Side-chain choices for an antibody against a Corynebacterium MGS-like domain-containing protein

This site on the MGS-like domain-containing protein from Corynebacterium mixes aromatic and small nonpolar side chains with charges of both signs, spread over helices and loops. An antibody Fv has to cover the greasy parts while finding partners for the polar groups it shields from water.

Target: MAPRAVTKAVKEFQHAAKFDSGLERAFRMVVAAYPRQEHRIGSGTTAVTLYKLGLIDATKALTDLGWQVDRHLNS

Starting Fv: VH: QVQLQHSGGGLEQPGGSLRISCAASGFTVSSYSMSWVRQAPGKGLQWVSTIYKQGSSTHYADSVRGRFTVSRDTSKNMVYLQMNSLRVEDTALYYCVKFNNDDSFWGQGTLVTVSS VL: DIQMTQSPATLSVSPGETVTLSCRASQSISSYLAWYRHKAGQAPMILVSGASNRASGAPARFSGSGYGTEFTLTITSLQSEDFAVYYCLQERSRLRTFGQGTKVEVK

Computed backbone of the complex, before any changes:
């Protein structure tokens, strides 16, 4: 069961991905690297978008919300 | 009803290759993340690999990364584990697993034995 | 990687007893923890998902608890089929990790 906040975050992510062709790839790199944090998504607009969506923190690490979004997308 | 039917296990020598398979019924394999879990004799359960629904991305335990490849064939509703450069420590009962958020479904496993 | 440590390694008990098994994560996994029972010759059976949600088909005598790094499985009134090995599994990352197992055996 996805909480209301997770459902909203998924919709916002999917919406943002329509306008940033690298967003889905960058998010997958963050998820795949967790917990080792060995991804290289850079510091550009894609990283800012993931941060504003709450999917990564200021260190570019995957947040609990980001993990919940990934689980929802793969459920 | 969900069923996972294994095939392809057997005996190989170190350095050899083997492909094991899992036939799914009751669901479409591409609609779910599918995993392999193994148990070596006298040892506990070890996750081996997952092929994820989103983008068919794959992930592996360190002990098998670079040697094993998980894949699926949607037309046959099959999941595969290609095992190359086999080692004695890969000897195990291999389970195909459908992990859900609230549940999981396991096949009965297929035995892979690697010995010289 | 997230390591899962189970305790005790082995537990010798009599039928009808109540037992508590422990699982500790090397970093917070929130509630992304499942418990499994594994009897020899059978596929593992999920008992609990999400740390505390009893899985469909799991007997009511099983209950899970915990959040963050410390988790427990409680089994009330042990039955003959409960003498088995129990595993916790973290599901907070794509690199799933089982604990090493707790063997519950008849005294």

All structures and outcomes are computed rather than measured, with each edit's effect inferred from how a structure prediction model rates the interface. H: and L: mark the antibody's heavy and light chains, unprefixed residues belong to the target, and numbering is sequential along each chain. The baseline is the best design so far, initially the starting Fv.

1. L:R92T is predicted to be very harmful. L:Arg92, in CDR-L3, lies against Tyr34 and Trp67 and forms a salt bridge with Asp64. Threonine has neither that reach nor that charge, which may be why the mutant cannot be placed confidently on the target.

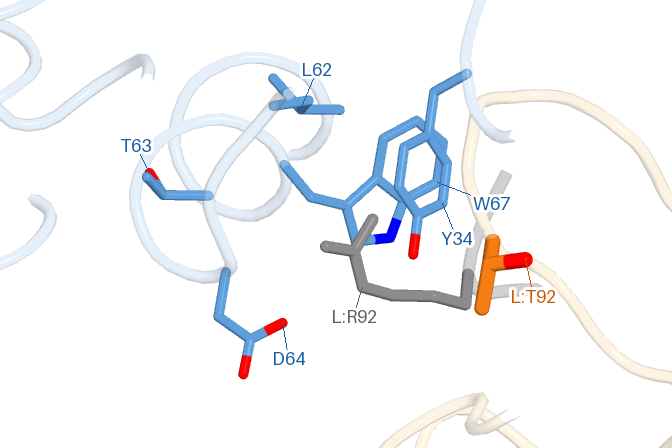
L:R92T overlaid on the baseline pose near Tyr34, Asp64 and Trp67, with the old side chain gray, the new one orange and target residues blue. Here and below, any dashes link polar atoms that lie close in one sampled model; only those that persist from model to model count as bonds in the text.

2. L:Y32R is strongly disfavored by the calculation. L:Tyr32, in CDR-L1, rests on Trp67 and Arg71 and hydrogen-bonds to Gln68. No reliable pose emerges with arginine, plausibly because it removes the ring and brings a positive charge toward Arg71.

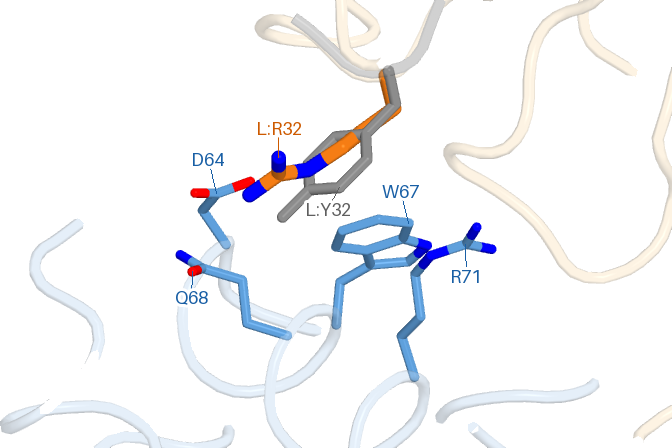
L:Y32R with Asp64, Trp67, Gln68 and Arg71.

3. L:R94Y is predicted to be beneficial and joins the baseline. In CDR-L3, L:Arg94 contacts Val31 and Trp67 and pairs with the charge of Asp70. Tyrosine keeps both nonpolar contacts and replaces the salt bridge with packing and a hydrogen bond to Asp70. A rigid ring with a polar tip probably suits this boundary between greasy and charged surface. Elsewhere, L:Leu95 gains contact with Arg36, while H:Gln54 loses its backbone hydrogen bond to Asn74.

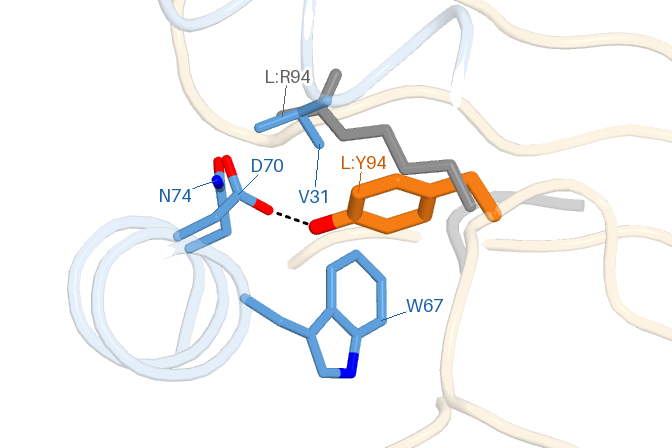
L:R94Y with Val31, Trp67, Asp70 and Asn74.

4. L:R92F is predicted to bind far worse. In the new baseline, L:Arg92 also hydrogen-bonds to the backbone of Leu62 and Thr63. Phenylalanine could in principle sit against Tyr34 and Trp67, but supplies none of the polar bonds, and the model finds no convincing arrangement.

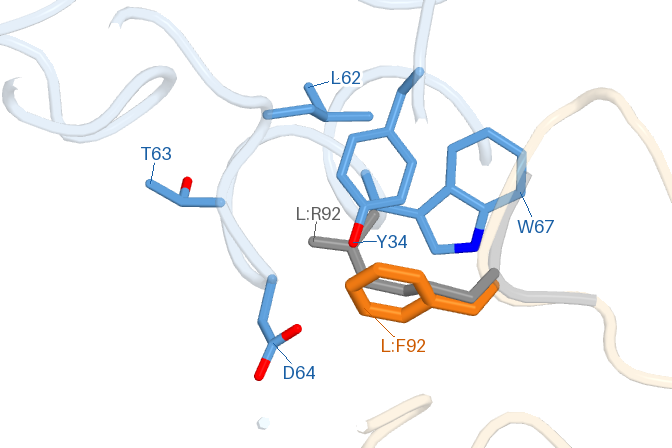
L:R92F overlaid on the baseline pose, with Tyr34, Leu62, Thr63, Asp64 and Trp67.

5. L:S93T is inferior by the score. Either residue touches Tyr34, but the surroundings shift. L:Gln27 trades its hydrogen bond to Tyr34 for contact with Pro35, L:Arg92 releases the Thr63 backbone, and L:Leu95 leaves Arg36. The extra methyl group may unsettle CDR-L3 more than new H:Gln54 contacts with Leu73 and Asn74 can repay.

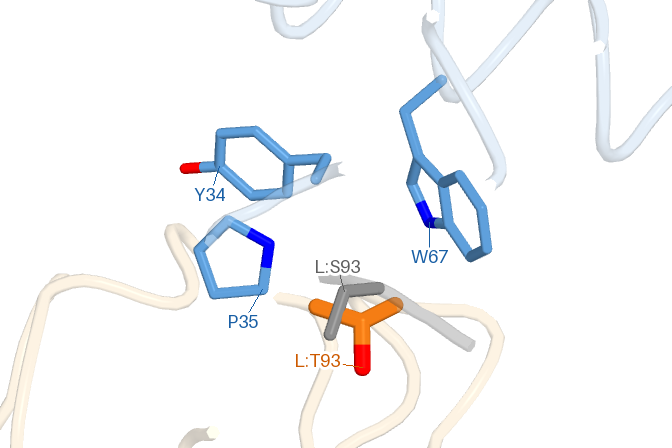
L:S93T beside Tyr34, Pro35 and Trp67.

6. L:Y32L is predicted to be highly deleterious. The tyrosine ring that meets Trp67 and Arg71 is gone, and the pose becomes uncertain. Leucine is uncharged, so repulsion cannot be the general explanation at this position. Loss of the flat aromatic face fits both replacements.

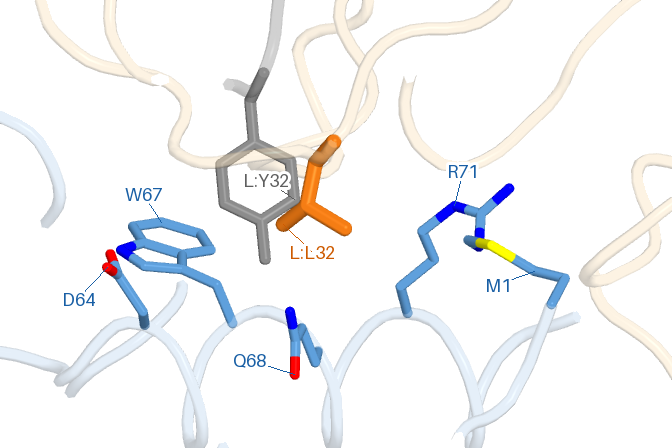
L:Y32L near Asp64, Trp67, Gln68 and Arg71.

7. L:S30T is disfavored by the calculation. L:Ser30, in CDR-L1, hydrogen-bonds to Asp64, whereas threonine only grazes it, and L:Arg92 loses its bond to the Leu62 backbone. The hydroxyl remains, but branching may keep it from pointing the same way.

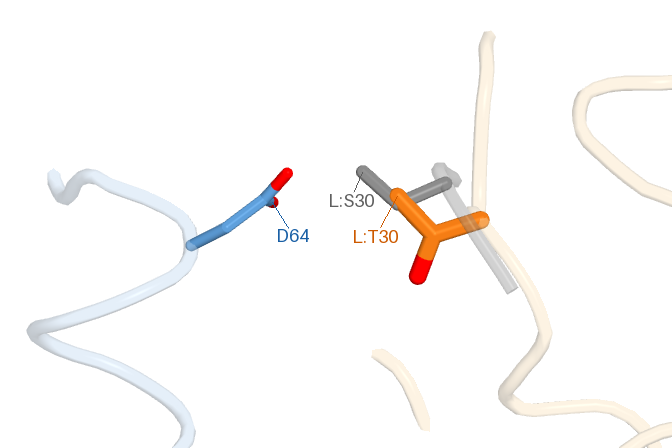
L:S30T next to Asp64.

8. L:Y94V is predicted to bind worse. Valine retains Trp67 but gives up Val31 and Asp70, presumably for lack of length. The L:Ser30 bond to Asp64, the L:Arg92 bond to Thr63 and the L:Leu95 contact with Arg36 also disappear. H:Tyr52 picks up Arg28 and Asp70, and L:Gln27 meets Pro35, apparently without making up the difference.

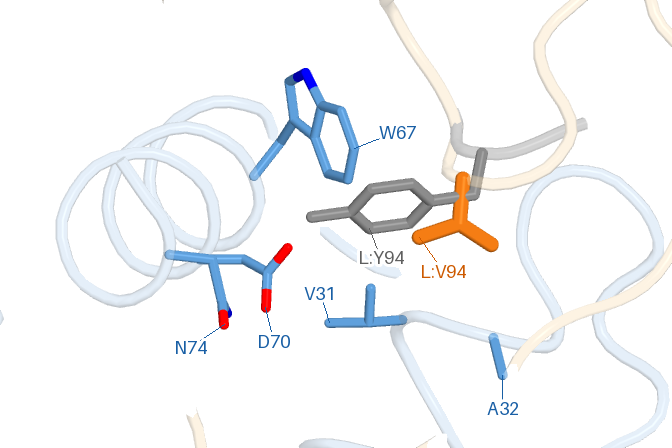
L:Y94V with Val31, Ala32, Trp67, Asp70 and Asn74.

9. H:K53G is far inferior by the score. H:Lys53, in CDR-H2, leans on Asn74, and with glycine the complex has no dependable placement. That modest contact hardly explains so large an effect, though added loop flexibility could contribute.

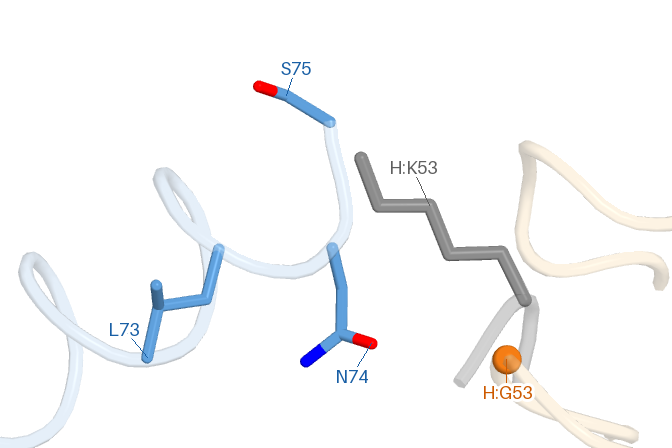
H:K53G overlaid on the baseline pose near Leu73, Asn74 and Ser75.

10. L:R92K is predicted to be severely harmful. Lysine keeps the charge that complements Asp64, yet no trustworthy pose results. The likely missing piece is arginine's flat guanidinium group, which can offer hydrogen bonds in several directions, here toward Asp64 and the neighboring backbone.

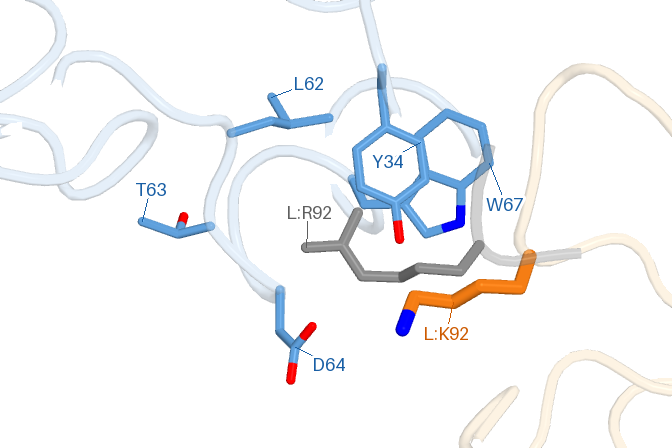
L:R92K among Tyr34, Leu62, Thr63, Asp64 and Trp67.

11. L:R92P is heavily disfavored by the calculation. Proline cannot reproduce arginine's bonds to Leu62, Thr63 and Asp64, and it may also distort CDR-L3. The mutant's position on the target is unresolved.

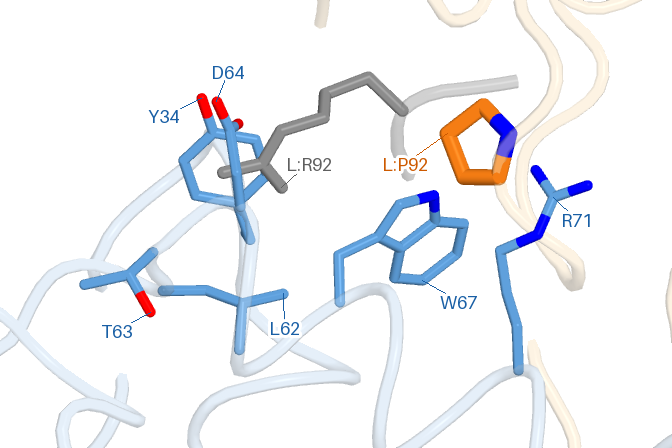
L:R92P overlaid on the baseline pose, with Tyr34, Asp64, Trp67 and Arg71.

12. H:K53F is predicted to bind much worse. A ring replaces the lysine chain beside Asn74, and the model cannot settle on a complex. Since a bulky residue fares as poorly as glycine, flexibility alone is an unlikely explanation.

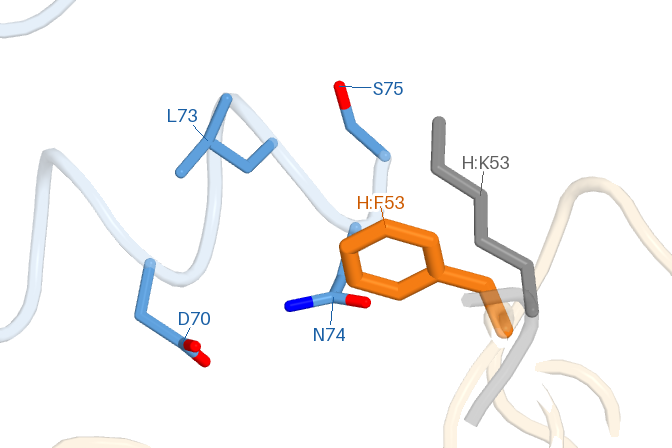
H:K53F overlaid on the baseline pose near Asp70, Leu73, Asn74 and Ser75.

13. L:Y32M is far inferior by the score. Methionine is hydrophobic and adaptable, but putting it in place of the ring on Trp67 and Arg71 leaves the docking in doubt. This again suggests a need for tyrosine's shape, although no mutant separates the ring from its hydroxyl.

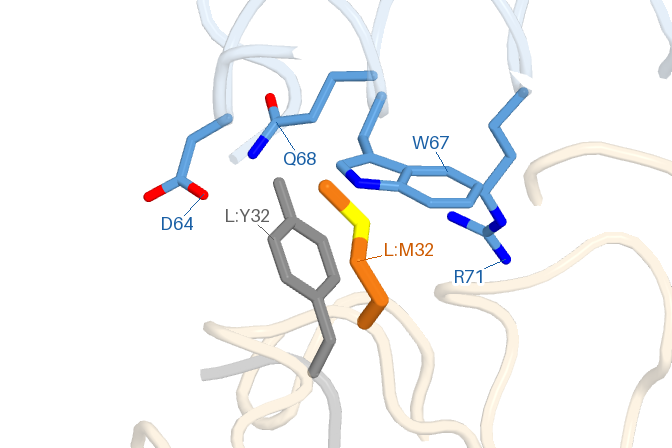
L:Y32M with Asp64, Trp67, Gln68 and Arg71.

14. L:R92D is predicted to be strongly deleterious. A short acid replaces the salt-bridge partner of Asp64, and no credible pose remains. Repulsion may contribute, but neutral and positive replacements also do badly, so losing arginine is probably the main cost.

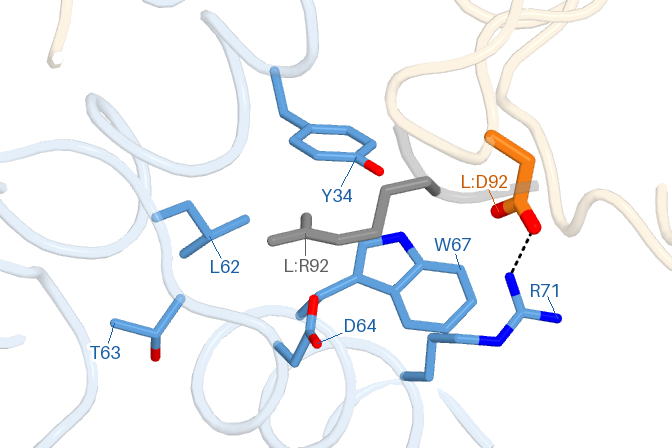
L:R92D near Tyr34, Asp64, Trp67 and Arg71.

15. H:S56D is predicted to be helpful and is carried forward alongside L:R94Y. H:Ser56, in CDR-H2, has no consistent contact with the target, while aspartate forms a salt bridge with Arg28. H:Tyr52 also settles against Arg28, and H:Asn101 gains a hydrogen bond to the Arg71 backbone. L:Tyr94 loses its packing against Asp70 but keeps the hydrogen bond. The benefit plausibly comes from giving an idle position a complementary charge.

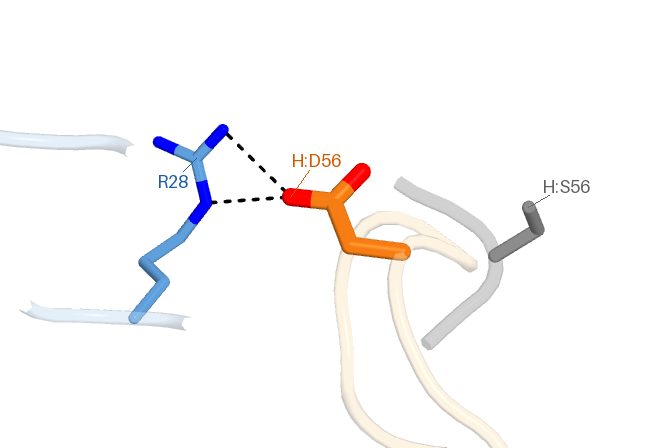
H:S56D beside Arg28, with the previous binder overlaid on the new pose.

16. H:K53T is sharply disfavored by the calculation. In this baseline, H:Lys53 both touches and hydrogen-bonds to Asn74, whereas the threonine mutant has no well-defined pose. Glycine, phenylalanine and threonine all lack lysine's long, flexible chain and charged tip, so either feature could matter.

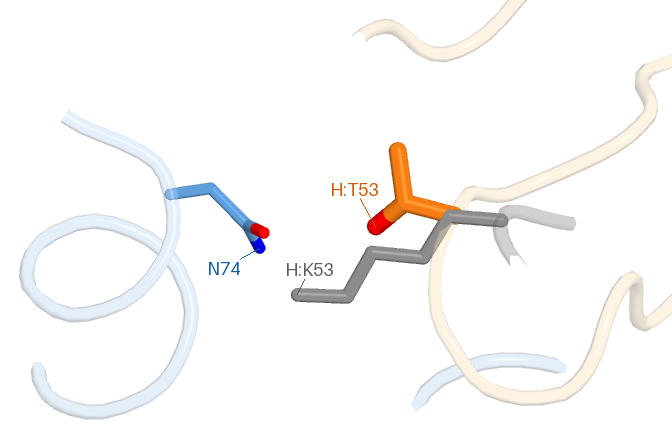
H:K53T overlaid on the baseline pose next to Asn74.

17. H:N101I is predicted to bind far worse. H:Asn101, in CDR-H3, sits against Arg71, with hydrogen bonds involving each residue's backbone. Isoleucine keeps only the packing. H:Tyr52 also loses Ala32, H:His59 loses Ala33, and H:Tyr60 loses its backbone bond to Arg36, suggesting that the asparagine helps position the whole heavy chain.

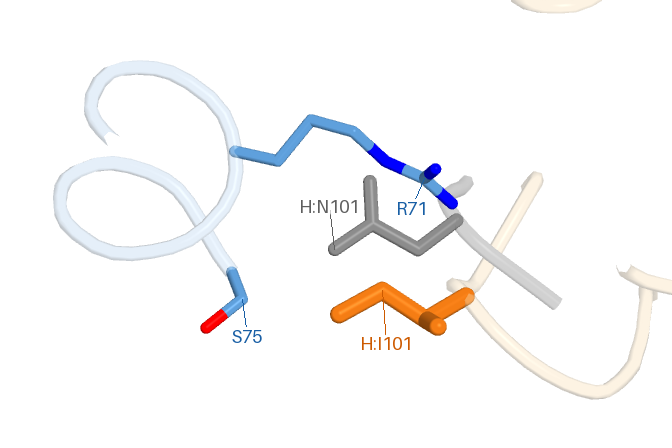
H:N101I with Arg71 and Ser75.

The best design overall is L:R94Y/H:S56D. It is far superior to the start by the score, though its predicted interface is only moderately confident.

Final Fv: VH: QVQLQHSGGGLEQPGGSLRISCAASGFTVSSYSMSWVRQAPGKGLQWVSTIYKQGDSTHYADSVRGRFTVSRDTSKNMVYLQMNSLRVEDTALYYCVKFNNDDSFWGQGTLVTVSS VL: DIQMTQSPATLSVSPGETVTLSCRASQSISSYLAWYRHKAGQAPMILVSGASNRASGAPARFSGSGYGTEFTLTITSLQSEDFAVYYCLQERSYLRTFGQGTKVEVK

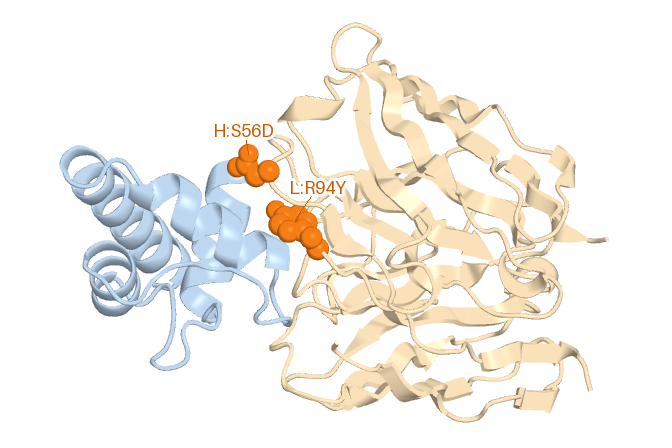
The final complex, with the target pale blue, the binder pale orange and the L:R94Y/H:S56D side chains as orange spheres.

The predictions favor a binder that surrounds Trp67 with light-chain residues combining flat surfaces and polar groups. That means L:Arg92 bridging Tyr34, Trp67, Asp64 and the adjacent backbone, L:Tyr32 against Trp67 and Arg71, and L:Tyr94 spanning Val31, Trp67 and Asp70. On the heavy chain, they favor an acid at H:56 for Arg28, lysine at H:53 beside Asn74, and a hydrogen-bonding asparagine at H:101 for Arg71.

They disfavor swapping either of those tyrosines for a nonaromatic residue, or trading the polar contacts for purely hydrophobic bulk. Even conservative edits deserve caution: lysine is not predicted to stand in for L:Arg92, and small, unbranched serine is preferred to threonine at both L:30 and L:93.